The target is a bacterial ABM domain-containing protein. The site on it spans helices, strands and nearby loops, and the binder is a 123-residue nanobody.

Target sequence: MPSAVEITTFRLTPGLTLDAFIAANADIDPWLQTQPGFISRHICLREDGVVVDMLLWDSVEAGHRAANGVTTEMAASPVHAAIDQSTVTWTIAEARHVVIRR

Starting nanobody sequence: QVQLQESGGGLVQPGGSLRLSCAASGFTFGDYAMGWVRQAPGEGREWVSAIFGSGSPTYYADSVKGRFTIARDNVKNTLYLLMDSLKSDDTAVYYCARVFGRLGLSLDGYDYWGQGTQVTVSS

Modelled complex:
Amino acid sequence: MPSAVEITTFRLTPGLTLDAFIAANADIDPWLQTQPGFISRHICLREDGVVVDMLLWDSVEAGHRAANGVTTEMAASPVHAAIDQSTVTWTIAEARHVVIRR
Amino acid sequence: QVQLQESGGGLVQPGGSLRLSCAASGFTFGDYAMGWVRQAPGEGREWVSAIFGSGSPTYYADSVKGRFTIARDNVKNTLYLLMDSLKSDDTAVYYCARVFGRLGLSLDGYDYWGQGTQVTVSS
Repeated sequence: MPSAVEITTFRLTPGLTLDAFIAANADIDPWLQTQPGFISRHICLREDGVVVDMLLWDSVEAGHRAANGVTTEMAASPVHAAIDQSTVTWTIAEARHVVIRR
Repeated sequence: QVQLQESGGGLVQPGGSLRLSCAASGFTFGDYAMGWVRQAPGEGREWVSAIFGSGSPTYYADSVKGRFTIARDNVKNTLYLLMDSLKSDDTAVYYCARVFGRLGLSLDGYDYWGQGTQVTVSS
């Protein structure tokens, strides 16, 4: 059961496609699988061109630790060059109400 | 308690150089991206530069690219801003700030701020 929702929104570097951004995550995806408390990741593209990157974690603390790890453990990842950093917003919050099918 | 203490500001002539320092305590410094933000008299705050927790990549506002260098020493828990070729437009209070979560270059992405150090560029 997820207990925290992390949401990051951003625009891609001009000229980059969503598929190219997803490919730039080839090193991030297996790293996430090793992170304590990781549950799932959903990468979406809004009609206005903003990427929505949503992760579910066991706790707010787990999400915070991994977010810090992105700028340290994964500092060499090509994913960073794909993001227009001036457009990034980030939030993480405890899930206070969860409904799961079945 | 997170504390950020800037130092190294002062009065300098146009074309001059300064090195700002920010001593960090109360948190694991190397786990956080950090940035510099400045505020000129009578103006809003302006993002200047940011650096990942590991020391790279680095990012700069267009107004300072090529003149300023951000650096960090994770052993001494210190953030630096090396300022070269200073102009009167660089006159401001400079704040050290910690990134909250993932690195963003907007001011909303910083959760703790220092008290600031004054930089004045005048002939």

All structures and binding effects here are computed rather than measured, so they may be mistaken. Residues are numbered sequentially along each chain, not by an antibody scheme. Every edit is in the nanobody, and each variant is compared with the parent, meaning the best design so far.

Q: Is the nanobody predicted to bind worse after A33L+F52L than the parent does?

A: Yes, far worse. In the parent, A33 in CDR1 rests against target T71, while F52 in CDR2 lies against target T71, A75 and H80. The variant cannot be placed reliably on the target. Leucine may crowd position 33 or fail to replace the broad ring at 52, but this variant cannot separate the two effects.

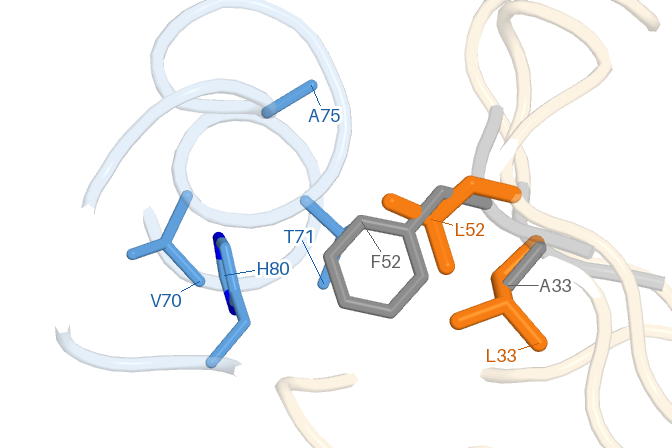
A33L+F52L near target V70, T71, A75 and H80, with old side chains gray, new ones orange and target residues blue. Here and below, any dashes link polar atoms that lie close in one sampled model; a bond that most other predictions lack is treated as absent in the text.

Q: Is the R102F variant predicted to be better, worse or the same as the parent for binding?

A: Worse. R102 in CDR3 forms a salt bridge with target D53 and presses on A67 and W90, despite the like charge of target R41 nearby. Phenylalanine yields no dependable pose, which suggests that a rigid, neutral ring cannot replace arginine's reach or charge.

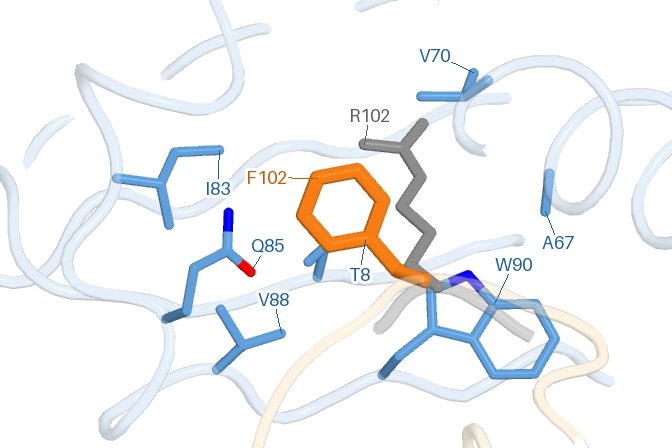
R102F among target T8, A67, V70, I83, Q85, V88 and W90.

Q: Is F100R harmful or helpful to predicted binding?

A: Neither, apparently, so the parent stays. F100 in CDR3 sits against target H64 and W90, and arginine keeps only the W90 contact. Its long chain and flat charged end can lie along an aromatic ring, which may make it an adequate substitute.

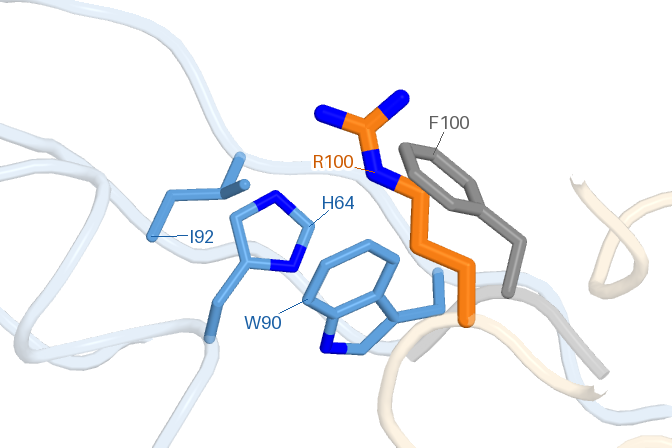
F100R beside target H64, W90 and I92.

Q: Should D31S go into the affinity-maturation round?

A: It is optional; predicted binding seems unaffected, and the edit is not carried forward. D31 in CDR1 only grazes target N68, T71 and T72, and serine grazes N68 and T72. The negative charge probably matters little at this edge of the interface.

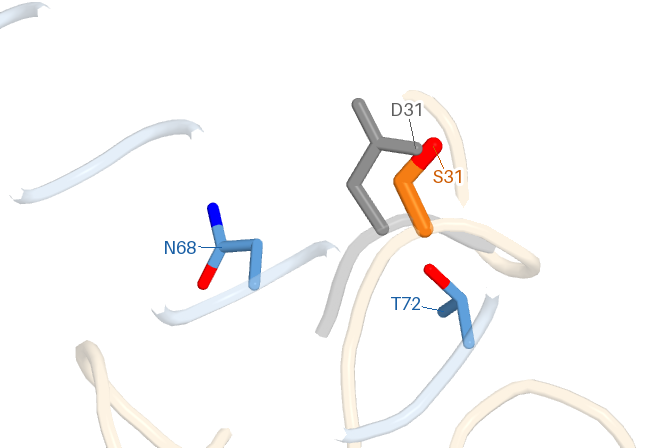
D31S near target N68 and T72.

Q: Is the nanobody expected to be a worse binder after Y32I?

A: Yes, it is expected to bind worse. Y32 in CDR1 leans on target N68, and with isoleucine no convincing complex emerges. The flat tyrosine ring may cover the asparagine in a way that a shorter, branched side chain cannot.

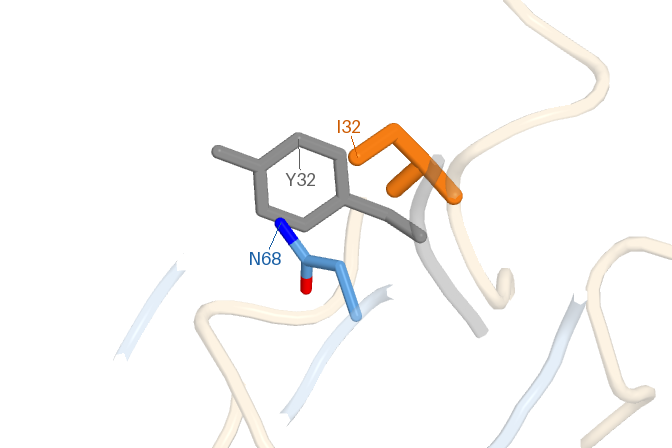
Y32I next to target N68.

Q: Does G101I make modelled binding better, worse or the same?

A: Far worse. G101 in CDR3 lies in light contact with target A67, N68 and W90, and the variant has no reliable pose. A bulky side chain may not fit there, or the loop may need a backbone shape that glycine adopts most easily.

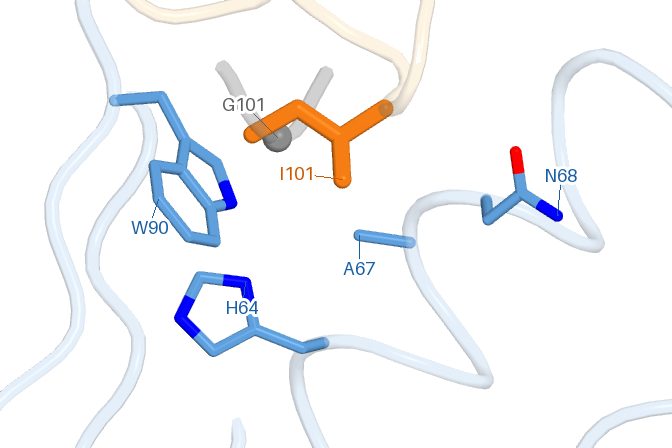
G101I with target H64, A67, N68 and W90.

Q: Is S56F predicted to harm or help?

A: Neither, it appears, and serine stays. S56 in CDR2 just brushes target A75, whereas phenylalanine settles against A76. A new hydrophobic contact thus need not improve a design, perhaps because this one lies at the rim.

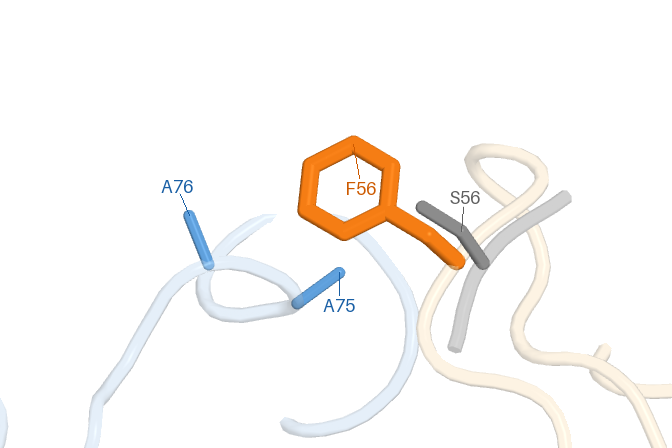
S56F beside target A75 and A76.

Q: Does G101A belong in the affinity-maturation round?

A: No; it seems to undermine predicted binding. Adding only a methyl group where glycine approaches target A67, N68 and W90 leaves the binding arrangement uncertain. The penalty is smaller than with isoleucine, consistent with a tight space, though a need for glycine's flexibility could also contribute.

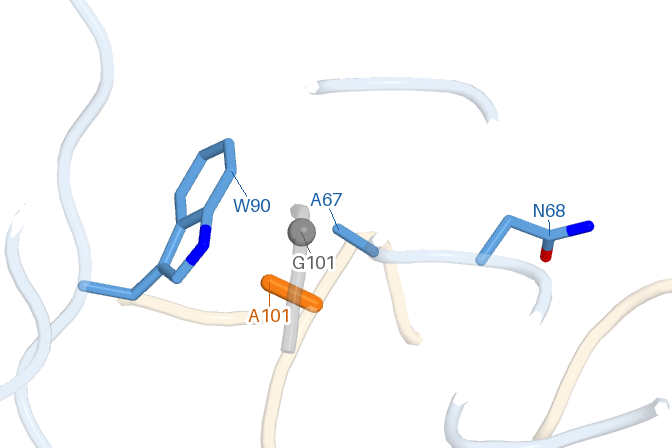
G101A near target A67, N68 and W90.

Q: Is predicted binding worse after G30S+L105K than in the parent?

A: No, it is better, and this variant becomes the parent. G30 in CDR1 skims target T72, while serine makes no steady contact. In CDR3, L105 rests on target Q85 and S86 and shares a backbone hydrogen bond with Q85; K105 instead pairs its backbone with that of target V88.

Elsewhere, binder F100 leaves target W90, meets R65 and N68, and gains a backbone hydrogen bond to H64. Binder G53 loses its backbone bond with target T71. Lysine may suit the polar surroundings and let the loop settle differently, but neither edit is tested alone, so the gain belongs to the pair.

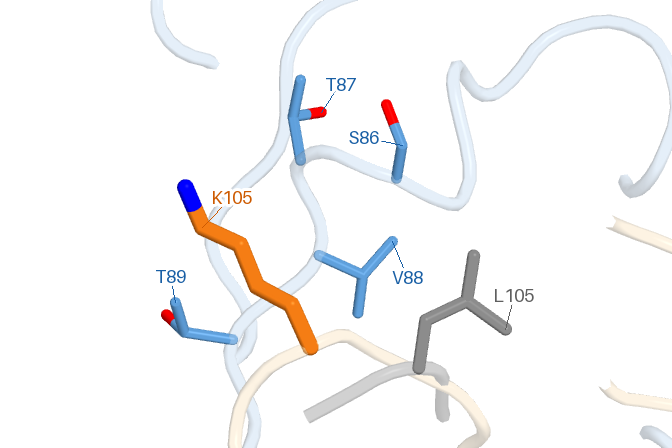
L105K near target S86, T87, V88 and T89, with the old binder laid onto the new pose.

Q: Is the G101N variant computed to bind better, worse or the same as the parent?

A: Far worse. G101 now sits lightly against target H64, A67, N68, T71 and W90, and asparagine gives no trustworthy placement. A polar side chain fails here as the two nonpolar ones do, pointing to space or backbone shape more than polarity.

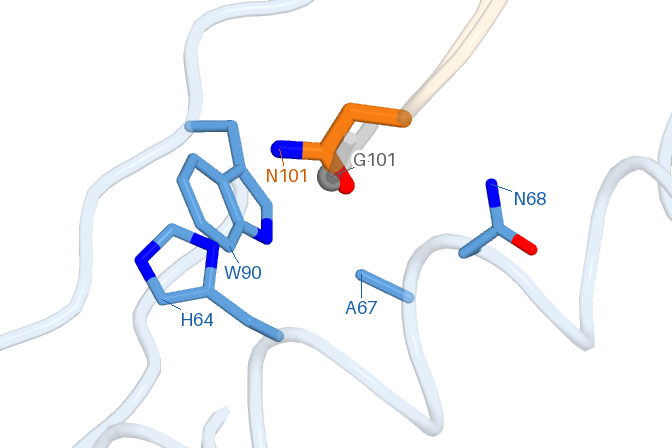
G101N among target H64, A67, N68 and W90.

Q: Is G104I harmful or helpful in the prediction?

A: Very helpful, apparently, and it joins the parent. G104 in CDR3 scarcely reaches target V88, whereas isoleucine packs against Q85. The backbone bond between binder G53 and target T71 returns, the backbone of binder G101 bonds to target N68, and binder R102 gains packing on target A67.

In exchange, binder F100 loses its hydrogen bond to target H64 and its contact with R65, and binder K105 loses its backbone bond with target V88. Isoleucine may both add contact surface and stiffen the loop in a favorable shape.

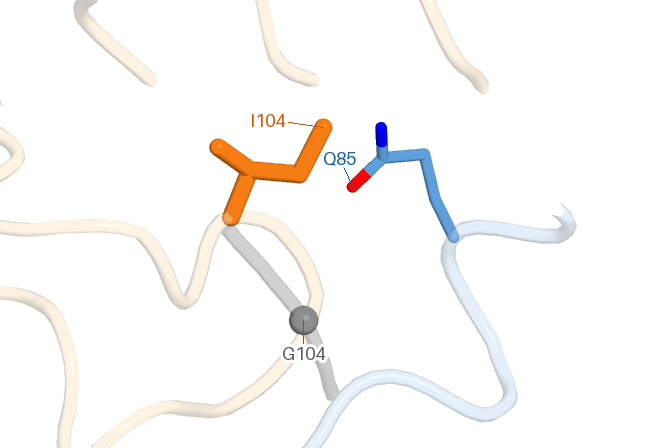
G104I beside target Q85, with the old binder superimposed on the new pose.

Q: Should I104L be taken into affinity maturation?

A: No; it is predicted to weaken binding. Both side chains lie against target Q85, so the contacts do not explain the difference. Isoleucine branches closer to the backbone, which might give a closer fit or a steadier loop.

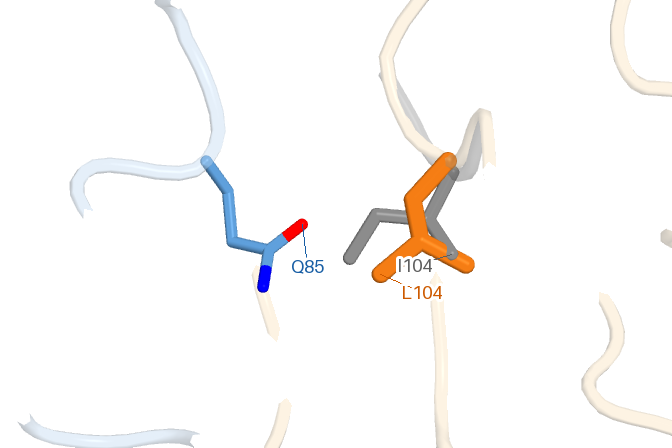
I104L next to target Q85.

Q: Is the nanobody modelled as a worse binder after L103M?

A: No, it is modelled as a better one, and M103 is carried forward. Leucine and methionine at this CDR3 position both contact target V88, T89 and W90, where a loop runs into a strand. The unchanged partners offer no clear explanation, though flexible, unbranched methionine may follow that surface more closely.

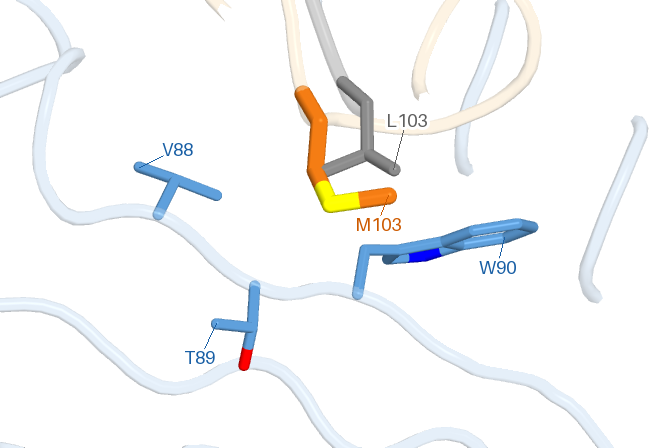
L103M alongside target V88, T89 and W90.

Q: With K105H, is expected binding better, worse or the same?

A: About the same, so lysine stays. In the current parent K105 rests against target Q85 and S86, and histidine does likewise. Since histidine is mostly neutral, a full positive charge seems unnecessary at this polar patch.

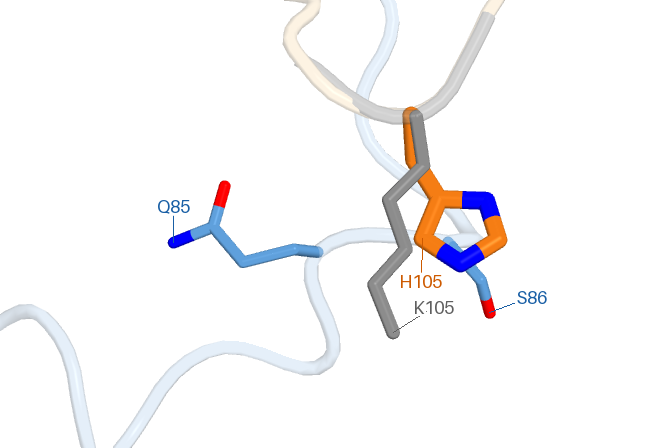
K105H beside target Q85 and S86.

Q: Does M103Y harm or help computed binding?

A: It apparently does great harm. Methionine fits along target V88, T89 and W90, but the tyrosine variant finds no convincing pose. Its large, rigid ring is probably hard to accommodate where leucine and methionine both fit.

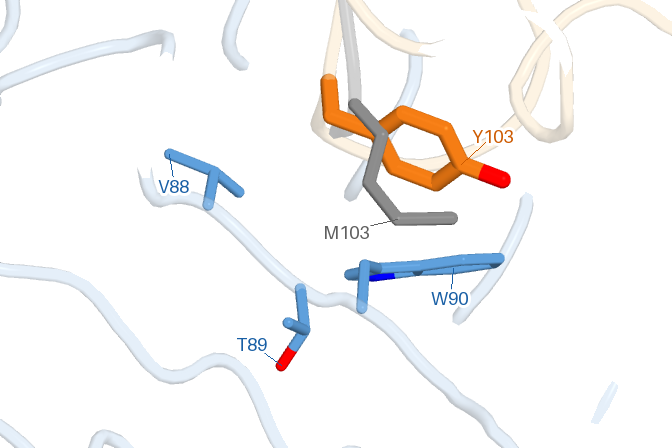
M103Y near target V88, T89 and W90, with the variant laid onto the earlier design's pose.

Q: Should affinity maturation include A33H?

A: No; it seems to undermine predicted binding severely. A33 in CDR1 now touches target T71 and T72 only lightly, and with histidine the complex cannot be modelled with confidence. The position likely has little spare room, which would also fit the result for A33L+F52L.

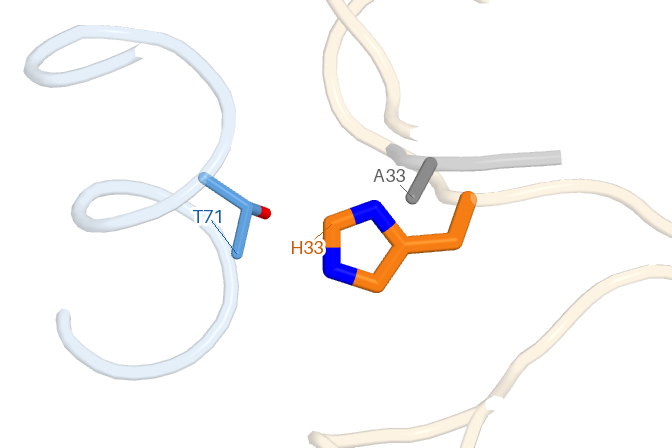
A33H next to target T71.

Q: Is the nanobody predicted to bind worse after F100E+M103N?

A: No, about the same, and neither edit is kept. In this parent, F100 contacts target H64 and W90; glutamate stays against H64 and hydrogen-bonds to both H64 and N68. M103 spans target V88, T89 and W90; asparagine packs only against W90 and bonds to its backbone. New hydrogen bonds may offset lost packing, although the effect of each edit alone is unknown.

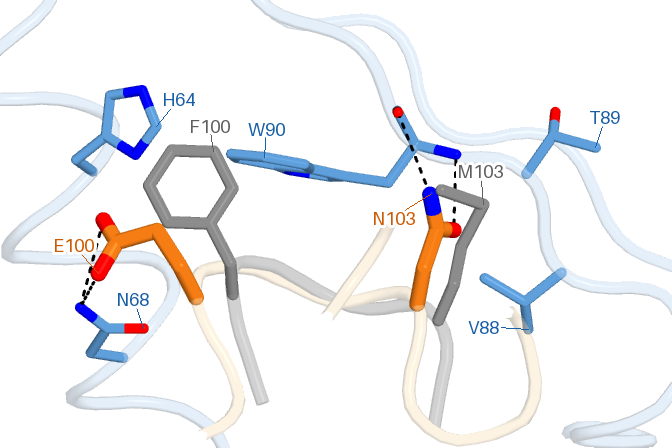
F100E+M103N with target H64, N68, V88, T89 and W90.

Q: Is the P57F variant better, worse or the same as the parent in predicted binding?

A: Far worse. P57 in CDR2 only skirts target A75 and H80, while phenylalanine presses on H80 and A81. Hydrogen bonds also appear between the binder's D31 backbone and target T72, and between binder S56 and the target's A75 backbone. These added contacts do not account for the loss; proline may be needed to hold the shape of CDR2.

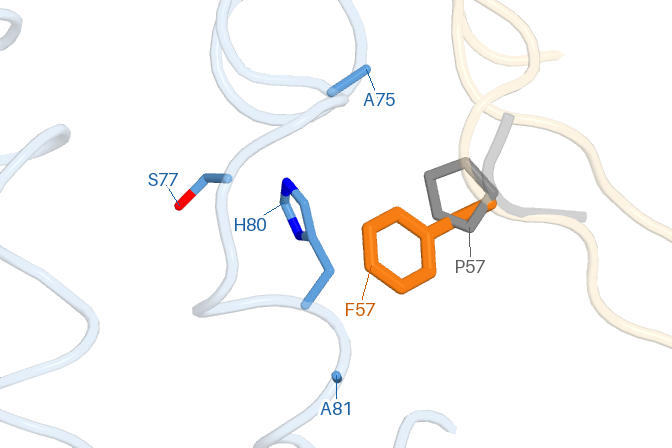
P57F near target A75, S77, H80 and A81.

Q: Is F52T expected to be harmful or helpful?

A: Very harmful, apparently. The F52 ring bridges target T71, A75 and H80, and the threonine variant lacks a reliable placement. A small polar side chain presumably cannot cover that patch. The result for A33L+F52L is also consistent with a need for the ring.

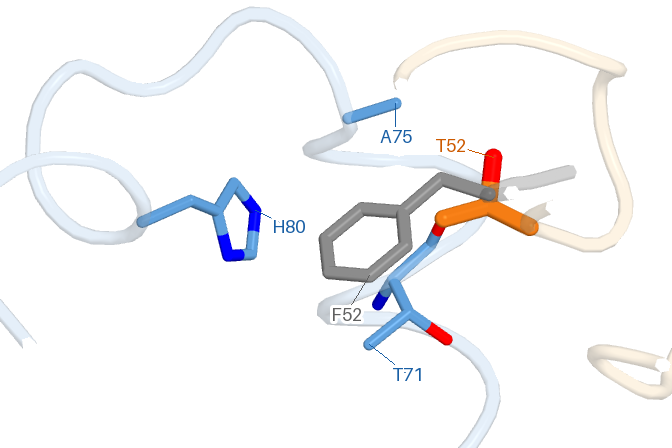
F52T beside target T71, A75 and H80.

The best design overall carries G30S+L103M+G104I+L105K. It is predicted to bind far better than the starting nanobody, with moderate confidence in the modelled interface.

Final sequence: QVQLQESGGGLVQPGGSLRLSCAASGFTFSDYAMGWVRQAPGEGREWVSAIFGSGSPTYYADSVKGRFTIARDNVKNTLYLLMDSLKSDDTAVYYCARVFGRMIKSLDGYDYWGQGTQVTVSS

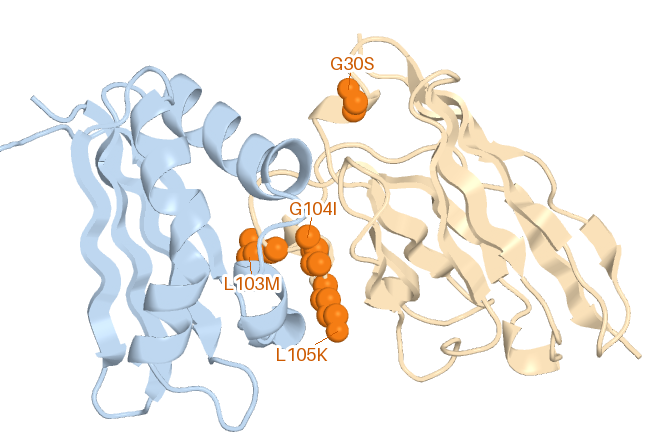
The whole final complex, with the target pale blue, the binder pale orange and side chains that differ from the start as orange spheres.

The predictions favor a binder whose CDR3 follows the target from Q85 to W90. That means isoleucine at binder position 104 against target Q85, in preference to glycine or leucine, and methionine at 103 across target V88, T89 and W90. Lysine or histidine serves at 105, beside target Q85 and S86. Binder R102 is worth keeping against target A67, V70 and W90. Position 100, near target H64 and W90, is more forgiving: it accepts phenylalanine or arginine, or glutamate when paired with asparagine at 103.

In the rest of the favored interface, binder F52 covers target T71, A75 and H80, binder Y32 rests on target N68, and the backbone of binder G53 bonds to target T71. Binder Y59, which no variant tests, lies against target Q85. The edits tried at 31 and 56 make little difference. The predictions argue against enlarging the binder's A33 or G101, placing an aromatic ring at 57, 102 or 103, or giving up the rings at 32 and 52.